The target was a YopX protein domain-containing protein from Weeksellaceae: MKTIGYYRLRNKNKVEGFAKEIDGVTYFKGYNEFSWHENALQFDTIDIGIDILDKRNRRLFTNDIVLYKVSKKPFLRTGFVVYEPKLKEFGIVDQQSFHFTPFYVEGLCLFDHDKLEVISHLFTKKEKTK

The starting antibody Fv, numbered sequentially along VH and along VL, was: VH: QVQLVQSGAEVKKPGASVKVSCKGSGYTSSLDGSHWVRQAPGQRLEWIGEILLLFGITRYNQKFKGRVTLTVDISASTAYMELSSLRSEDTAVYYCARSSYERRAMEIWGQGTLVTVSS VL: DVVMTQSPLSLPVTPGEPASISCRSSQSLVNDDGNNVLNWYLQKPGQSPQLLIYGASNRFSGVPDRFSGSGSGTDFTLKISRVEAEDVGVYYCMQGLEGPDTFGQGTKVEIK

Co-folded model of the target and the binder:
């Protein structure tokens, strides 16, 4: 079975590039590079990639700030992508209530792909957290 | 049941700042929060904000935005609320309270810290 | 902000009698999971608030079974089946669905 992990690599607030792990081999791609290679980047922090794309086909990572909509509700909301260790699940924490919604319940994704959009990151210093 | 212990009463002049501490033990979840709530004399409870203890992510009542800062020292198991540019209207008892992920309710409350703002 | 309105604001009771407190929100408190994000707190004289009910109807650990919560959407009720002297204080409903979290005005329950 093929195992694939995806990571965003940072030094504090600066994205240095990305990594992917395939069958125990790690490949790197710096922010300004076109191709994956085996030469490690320097970083102090990792964001974990999730097997979910936003409406622009961008992979979600932990610490992303997203616009999102739960499929059963009409409202568009803002939230943060996190991993909850107690549940061993990735999900979105709502910015206004801190309610956590896992991406999957019984194998079904709870979020509309067409309304899911990465708009910022928790490590971006453009605005203070509300 | 674990108690939250707050720092002692404070008397401040208008324009000063106050920092109230709230120490507790036993937090275990990244989604557990520390809330801050105040009560001016004879008034209802008023929510100030919440900080997620592990993540340090905050949400604030817009009424206090710009004057309030919530922080956590994880190694000391202590949450802090700092309120700046104090006015006489800020005279109140300030409570910290902890919420759990599971219930999203303020389950454990500190004893309260009286902050008096007078000249 | 979501406005929380309690009724009555003052509730004198005789020990042993039932009591009922109404709480109305300016918008629905049902979250994406179908749960109501509505909590009830009691503040006894000279004390910090304490949680009674969470999620509209769930008693918190250690809360006597004479307390019960009900309601959904915008209309909620806290009931005390038989009021005891220790139940005096101010009761607050609170919503946590939409930031900022907001409290009702409080209902002062006192022995008459």
């Amino acid at each position: 079975m093929k195992t694939i992990g995806y990571y965003r690599l940072r030094n504090k607030n600066k994205v240095e590039g990305f990594a992917k792990e395939i069958d125990g081999v790690t490949y790197f791609k710096g922010y300004n590079e076109f191709s994956w290679h085996e030469n490690a980047l320097q970083f102090d922090t990792i964001d974990i990639g999730i097997d979910i794309l936003d409406k622009r086909n961008r992979r979600l990572f932990t610490n992303d700030i997203v616009l999102y909509k739960v499929s059963k509700k009409p409202f568009l909301r803002t939230g943060f992508v996190v991993y909850e260790p107690k549940l061993k699940e990735f999900g979105i924490v709502d910015q206004q209530s801190f309610h956590f919604t896992p991406f999957y319940v019984e194998g079904l994704c709870l979020f509309d792909h067409d309304k899911l959009e990465v708009i910022s990151h928790l490590f971006t210093k453009k605005e203070k957290t509300k | 049941q674990v108690q939250l212990v707050q720092s002692g009463a404070e008397v401040k002049k208008p324009g000063a700042s106050v920092k109230v501490s709230c120490k507790g033990s036993g937090y275990t979840s990244s989604l557990d929060g520390s809330h801050w709530v105040r009560q001016a004399p004879g008034q209802r409870l008023e929510w100030i904000g919440e900080i997620l203890l592990l993540f340090g992510i905050t949400r604030y009542n817009q009424k206090f935005k710009g004057r309030v800062t919530l922080t956590v020292d994880i190694s000391a198991s202590t949450a802090y609320m700092e309120l700046s540019s104090l006015r006489s209207e800020d005279t109140a008892v300030y409570y910290c309270a902890r919420s759990s992920y599971e219930r999203r309710a303020m389950e454990i409350w500190g004893q309260g810290t009286l902050v008096t703002v007078s000249s | 902000d979501v406005v929380m309105t309690q009724s009555p604001l003052s509730l004198p009771v005789t020990p042993g009698e039932p009591a009922s407190i109404s709480c109305r929100s300016s918008q629905s408190l049902v979250n994406d999971d179908g749960n109501n994000v509505l909590n009830w707190y009691l503040q006894k004289p000279g004390q910090s608030p304490q949680l009674l009910i969470y999620g509209a109807s769930n008693r918190f650990s250690g809360v006597p079974d004479r307390f019960s919560g009900s309601g959904s959407g915008t209309d909620f009720t806290l009931k005390i089946s038989r009021v005891e002297a220790e139940d005096v204080g101010v009761y607050y409903c609170m919503q946590g669905l939409e930031g900022p979290d907001t409290f009702g005005q409080g209902t002062k329950v006192e022995i008459k």

All structures and binding outcomes here were predicted by a model, and none was measured.

The first candidate changed VH leucine 52 to tyrosine and VL glycine 96 to serine, and in silico it looked like a major downgrade. VH Leu52 had rested against the target's Phe98, while VL Gly96 had grazed the target's Ser97. Afterward, the antibody could not be placed reliably. Either larger side chain may have crowded that patch.

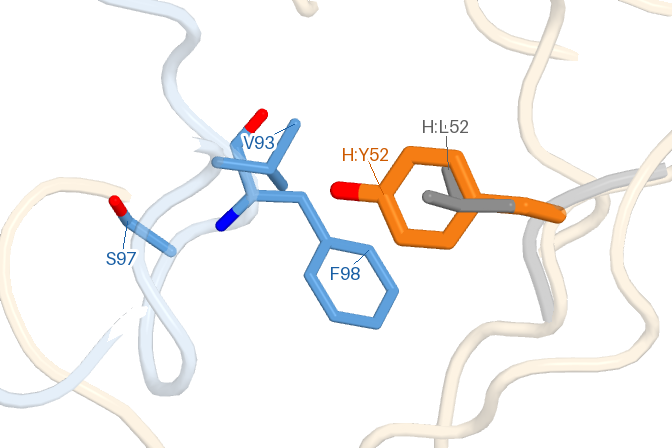
VH leucine 52 to tyrosine is overlaid on the earlier pose, with the old side chain gray, the new one orange, and target Val93, Ser97 and Phe98 blue. These views use one predicted model apiece and draw its polar contacts as dashes; some don't hold up in repeat predictions, and the text doesn't count them.

Next came VH serine 29 to aspartate with VH threonine 58 to valine. This binder was predicted to bind about as strongly as the starting design, which was retained. VH position 29 traded packing against target Lys86 for glancing contact with target Glu84 and Pro85, and VH position 58 still only brushed target Phe98. VH Leu31 gained packing against target Val93, perhaps offsetting the loss.

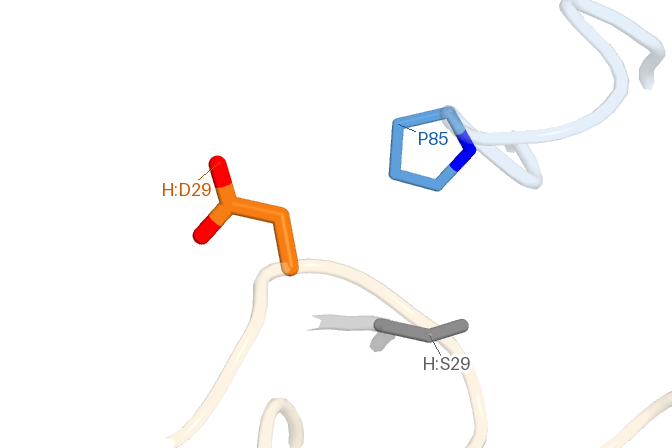
VH serine 29 to aspartate appears beside target Pro85, with the old binder overlaid on the new pose.

After VH arginine 59 to threonine and VH arginine 104 to leucine, predicted affinity fell sharply. VH Arg59 had hydrogen-bonded to the backbone of target Gln96 and lain along target Gln96, Ser97 and Phe98. VH Arg104 had bonded to the backbone of target Ser97. No dependable pose remained, plausibly because threonine is too short and leucine's side chain cannot form hydrogen bonds.

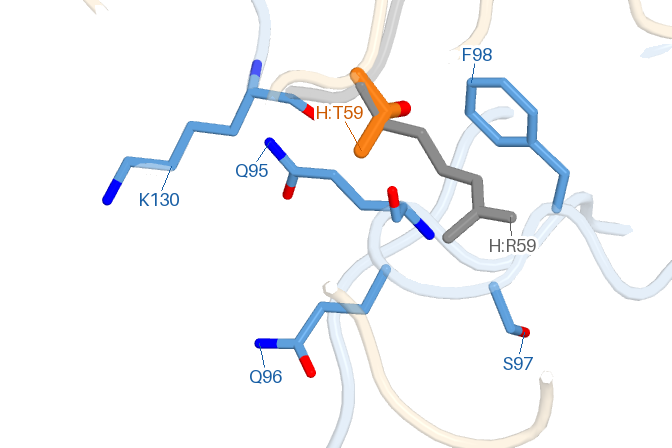
VH arginine 59 to threonine is overlaid on the earlier pose near target Gln96, Ser97 and Phe98.

With VH tyrosine 101 to lysine and VL aspartate 33 to glutamate, the modeled complex seemed more loosely bound. The tyrosine had packed against target Leu87 and Phe100, and the aspartate had hydrogen-bonded to target His99. The new arrangement was too uncertain to show which substitution mattered.

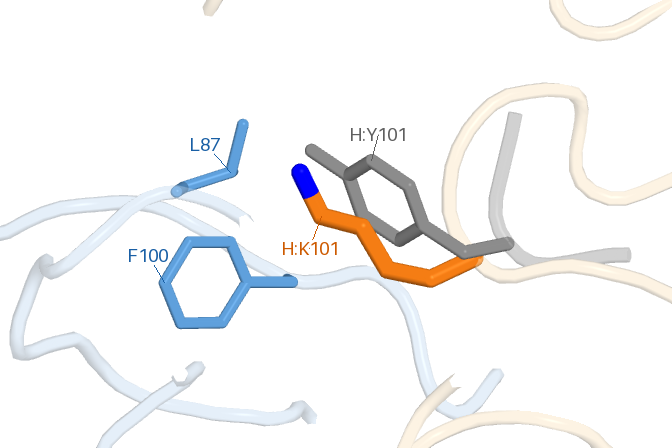
VH tyrosine 101 to lysine is shown with target Leu87 and Phe100.

The model suggested that VH serine 30 to alanine with VL aspartate 33 to tyrosine left binding about the same, so the starting design stayed. Hydrogen bonds from VH Ser30 to target Glu84 and from VL Asp33 to target His99 disappeared. The tyrosine, however, settled against target His99 and Pro102, and that packing may have compensated.

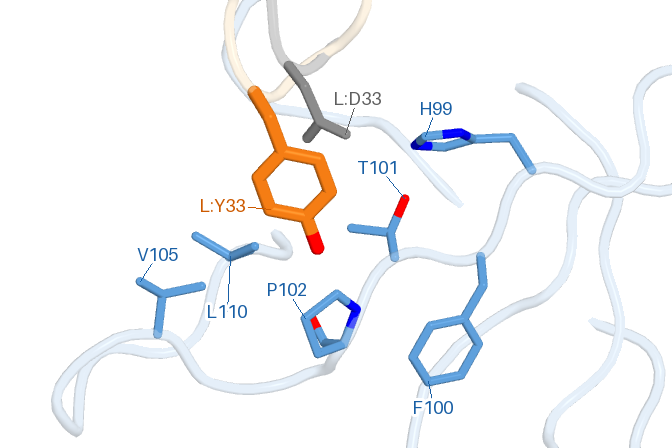
VL aspartate 33 to tyrosine appears near target His99, Phe100 and Pro102.

Checked alone in silico, VH phenylalanine 55 to leucine looked like an upgrade, and this candidate became the best design so far. The phenylalanine had packed against target Val82, whereas leucine only skimmed target Phe80 and Val82. Elsewhere, the backbone of VH Ser30 gained a hydrogen bond to target Glu84. The smaller side chain may have let the neighboring loop sit more favorably.

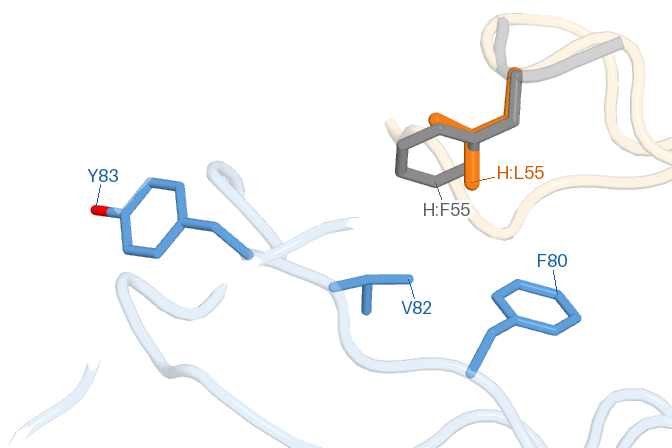
VH phenylalanine 55 to leucine is shown with target Phe80, Val82 and Tyr83.

On that background came VH threonine 28 to histidine and VH tyrosine 101 to aspartate. This binder was predicted to bind more weakly than the best design so far. VH position 28 lost its faint contact with target Lys86. VH position 101 gave up packing against target Leu87 for a salt bridge to target Lys86, but brought negative charge close to target Glu84. VH Ser29 and Ser30 also lost their hydrogen bonds to that glutamate. Repulsion and lost contacts may have outweighed the new bridge.

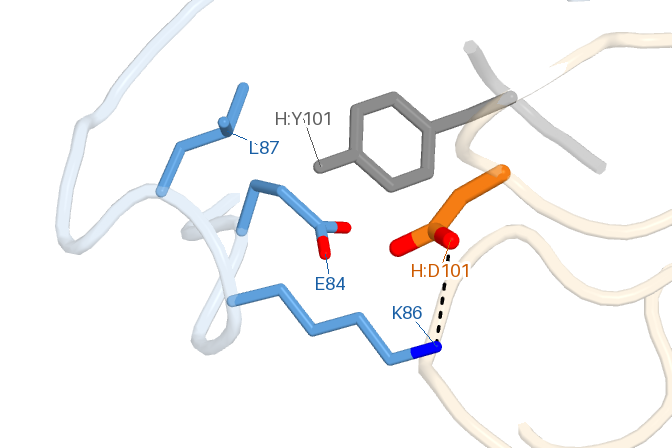
VH tyrosine 101 to aspartate appears among target Glu84, Lys86 and Leu87.

After VH threonine 28 to asparagine and VL valine 37 to lysine, computed affinity improved, and both were carried forward alongside VH Leu55. The asparagine hydrogen-bonded to target Lys86, which threonine had merely grazed, and VH Ser29 now leaned on the same lysine. VL position 37 went from no consistent contact to brushing target His99. The hydrogen bond offered a plausible explanation, although neither substitution was tested alone.

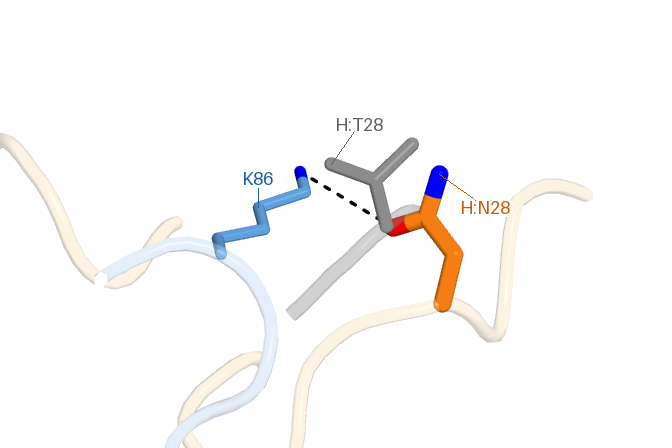
VH threonine 28 to asparagine is shown beside target Lys86.

With VH aspartate 32 to glutamate and VH arginine 59 to tyrosine, the predicted complex seemed far more loosely bound than the best design so far. VH Asp32 had made only marginal contact with target Lys86, while VH Arg59 had held the backbone of target Gln96 and packed against target Ser97 and Phe98. No credible pose emerged, perhaps because a rigid ring could not follow arginine's path.

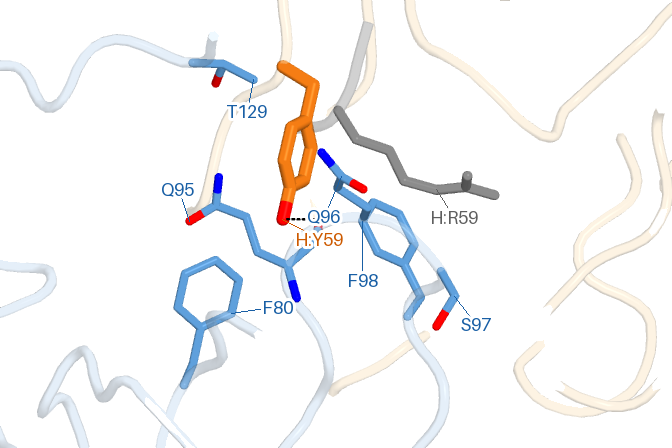
VH arginine 59 to tyrosine appears with target Phe80, Gln96, Ser97 and Phe98.

Modeling suggested that VH arginine 59 to tyrosine, now paired with VH tyrosine 101 to glycine, greatly loosened binding. Besides removing the arginine that bonded to target Gln96, this took away the ring lying against target Lys86 and Leu87. Again the model found no trustworthy placement, consistent with losing support on both patches.

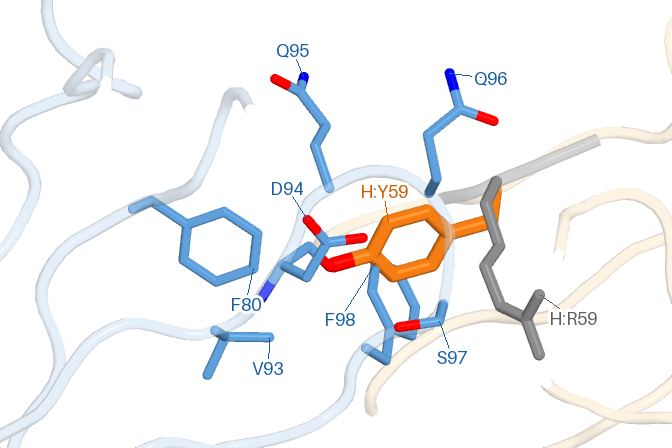
VH arginine 59 to tyrosine is overlaid on the earlier pose beside target Gln96, Ser97 and Phe98.

In silico, VH serine 30 to methionine with VH arginine 59 to glutamine looked like a downgrade. Methionine gave up serine's hydrogen bond to the backbone of target Tyr83 and packed against target Val82 and Pro85. Glutamine bonded to the target backbone at Gln95 and Gln96 and stayed against target Phe98, but lost the packing against target Ser97. The pose shifted, bringing gains that included a salt bridge from VH Glu102 to target Lys86. Meanwhile, VH Leu31, VH Leu52 and VL Asp32 lost packing against target Glu84, Phe80 and Val70, respectively. The new contacts apparently did not make up for the old.

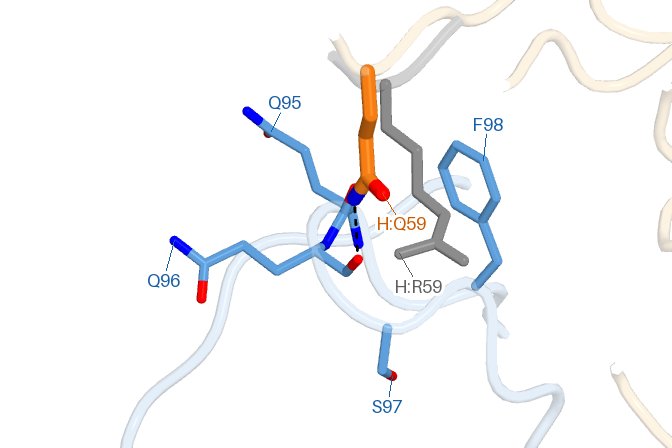
VH arginine 59 to glutamine is shown with target Gln95, Gln96, Ser97 and Phe98.

The next candidate combined VH tyrosine 101 to histidine with VL asparagine 31 to aspartate, and was predicted to bind more weakly than the best design so far. Histidine kept the packing against target Leu87 but lost that against target Lys86. The aspartate made fuller contact with target His99, yet its neighbor, VL Asp32, lost a salt bridge to target Lys73. Either loss could have contributed.

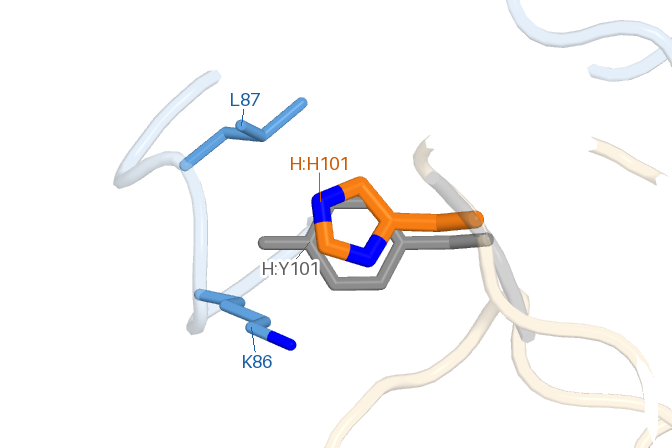
VH tyrosine 101 to histidine appears beside target Lys86 and Leu87.

After VH glutamate 50 to leucine and VH leucine 52 to methionine, expected affinity was greatly reduced. Both original residues had pressed against target Phe98, with VH Leu52 also reaching target Phe80. Although both replacements were hydrophobic, no reliable pose resulted, suggesting that this aromatic patch needed a particular shape.

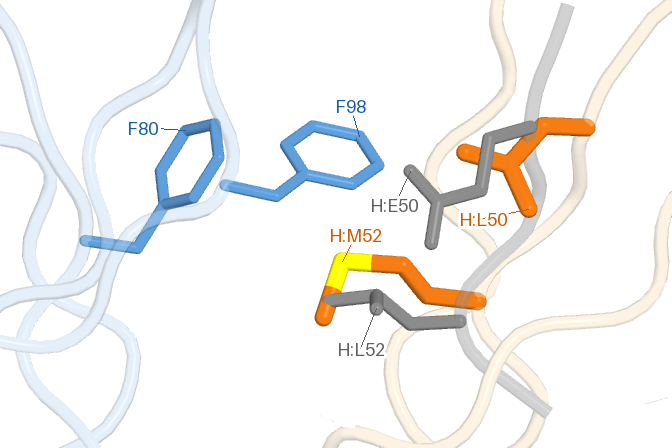
VH glutamate 50 to leucine and VH leucine 52 to methionine are shown with target Phe80 and Phe98.

The modeled complex suggested that VH tyrosine 101 to arginine with VL glutamate 98 to glutamine tightened binding, and both were kept. Where tyrosine had packed against target Lys86 and Leu87, arginine lay against target Glu84 and Leu87, plausibly suiting the first with its charge and the second with its long carbon stem. VL position 98 lost its salt bridge to target Arg77 and just brushed target Gln96, but VL Asp32 switched its own bridge from target Lys73 to Arg77. VH Ser30 exchanged a hydrogen bond to the backbone of target Tyr83 for one to target Glu84. VH Leu31 gained packing against target Val93, while VH Ser29 lost it against target Lys86. Neither substitution could be credited alone.

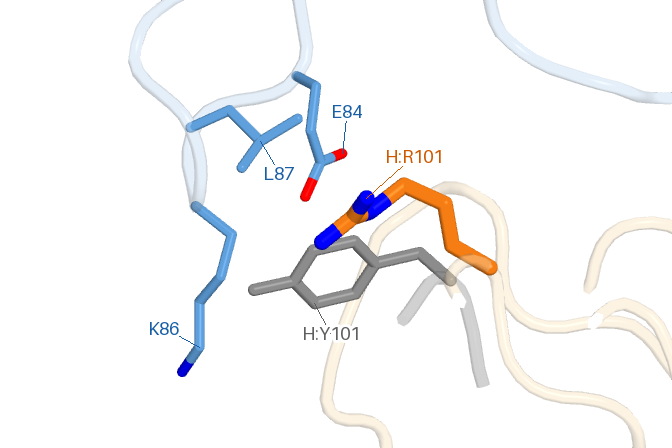
VH tyrosine 101 to arginine appears among target Glu84, Lys86 and Leu87.

That candidate was the best overall, carrying VH Asn28, Leu55 and Arg101 with VL Lys37 and Gln98. It was predicted to bind far better than the starting design, with moderate confidence in its interface.

Its sequence was: VH: QVQLVQSGAEVKKPGASVKVSCKGSGYNSSLDGSHWVRQAPGQRLEWIGEILLLLGITRYNQKFKGRVTLTVDISASTAYMELSSLRSEDTAVYYCARSSRERRAMEIWGQGTLVTVSS VL: DVVMTQSPLSLPVTPGEPASISCRSSQSLVNDDGNNKLNWYLQKPGQSPQLLIYGASNRFSGVPDRFSGSGSGTDFTLKISRVEAEDVGVYYCMQGLQGPDTFGQGTKVEIK

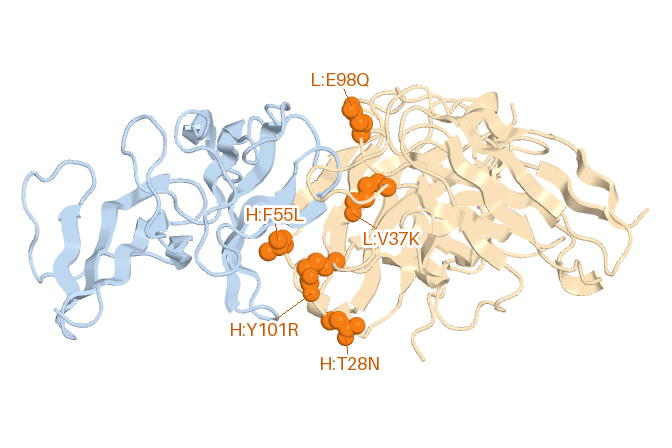
The final complex shows the target in pale blue and the binder in pale orange, with side chains that differ from the start as orange spheres.

So what did this target want? The predictions favored a close fit around its Phe80 and Phe98, supplied by VH Leu52 and Ile57, with VH Glu50 also against the latter ring. They favored long hydrogen-bond donors, VH Arg59 and Arg104, reaching the target backbone at Gln96 and Ser97. Small polar VH Ser29 and Ser30 served target Glu84, while hydrophobic VH Leu31 covered target Val82, Val93 and Phe100. VL Asn31 and Asp33 provided polar partners for target His99, and VL Asp32 an acid for target Arg77.

Leucine over phenylalanine at VH position 55 was the only preference tested in isolation. Arginine at VH position 101 belonged to a favored pair, whereas candidates with lysine, histidine, aspartate or glycine there fared worse, so positive charge alone was no guarantee. With the same caution about paired substitutions, the predictions argued against replacing VH Arg59, reshaping VH positions 50 and 52, or putting an acid at VH position 101 beside the target's Glu84.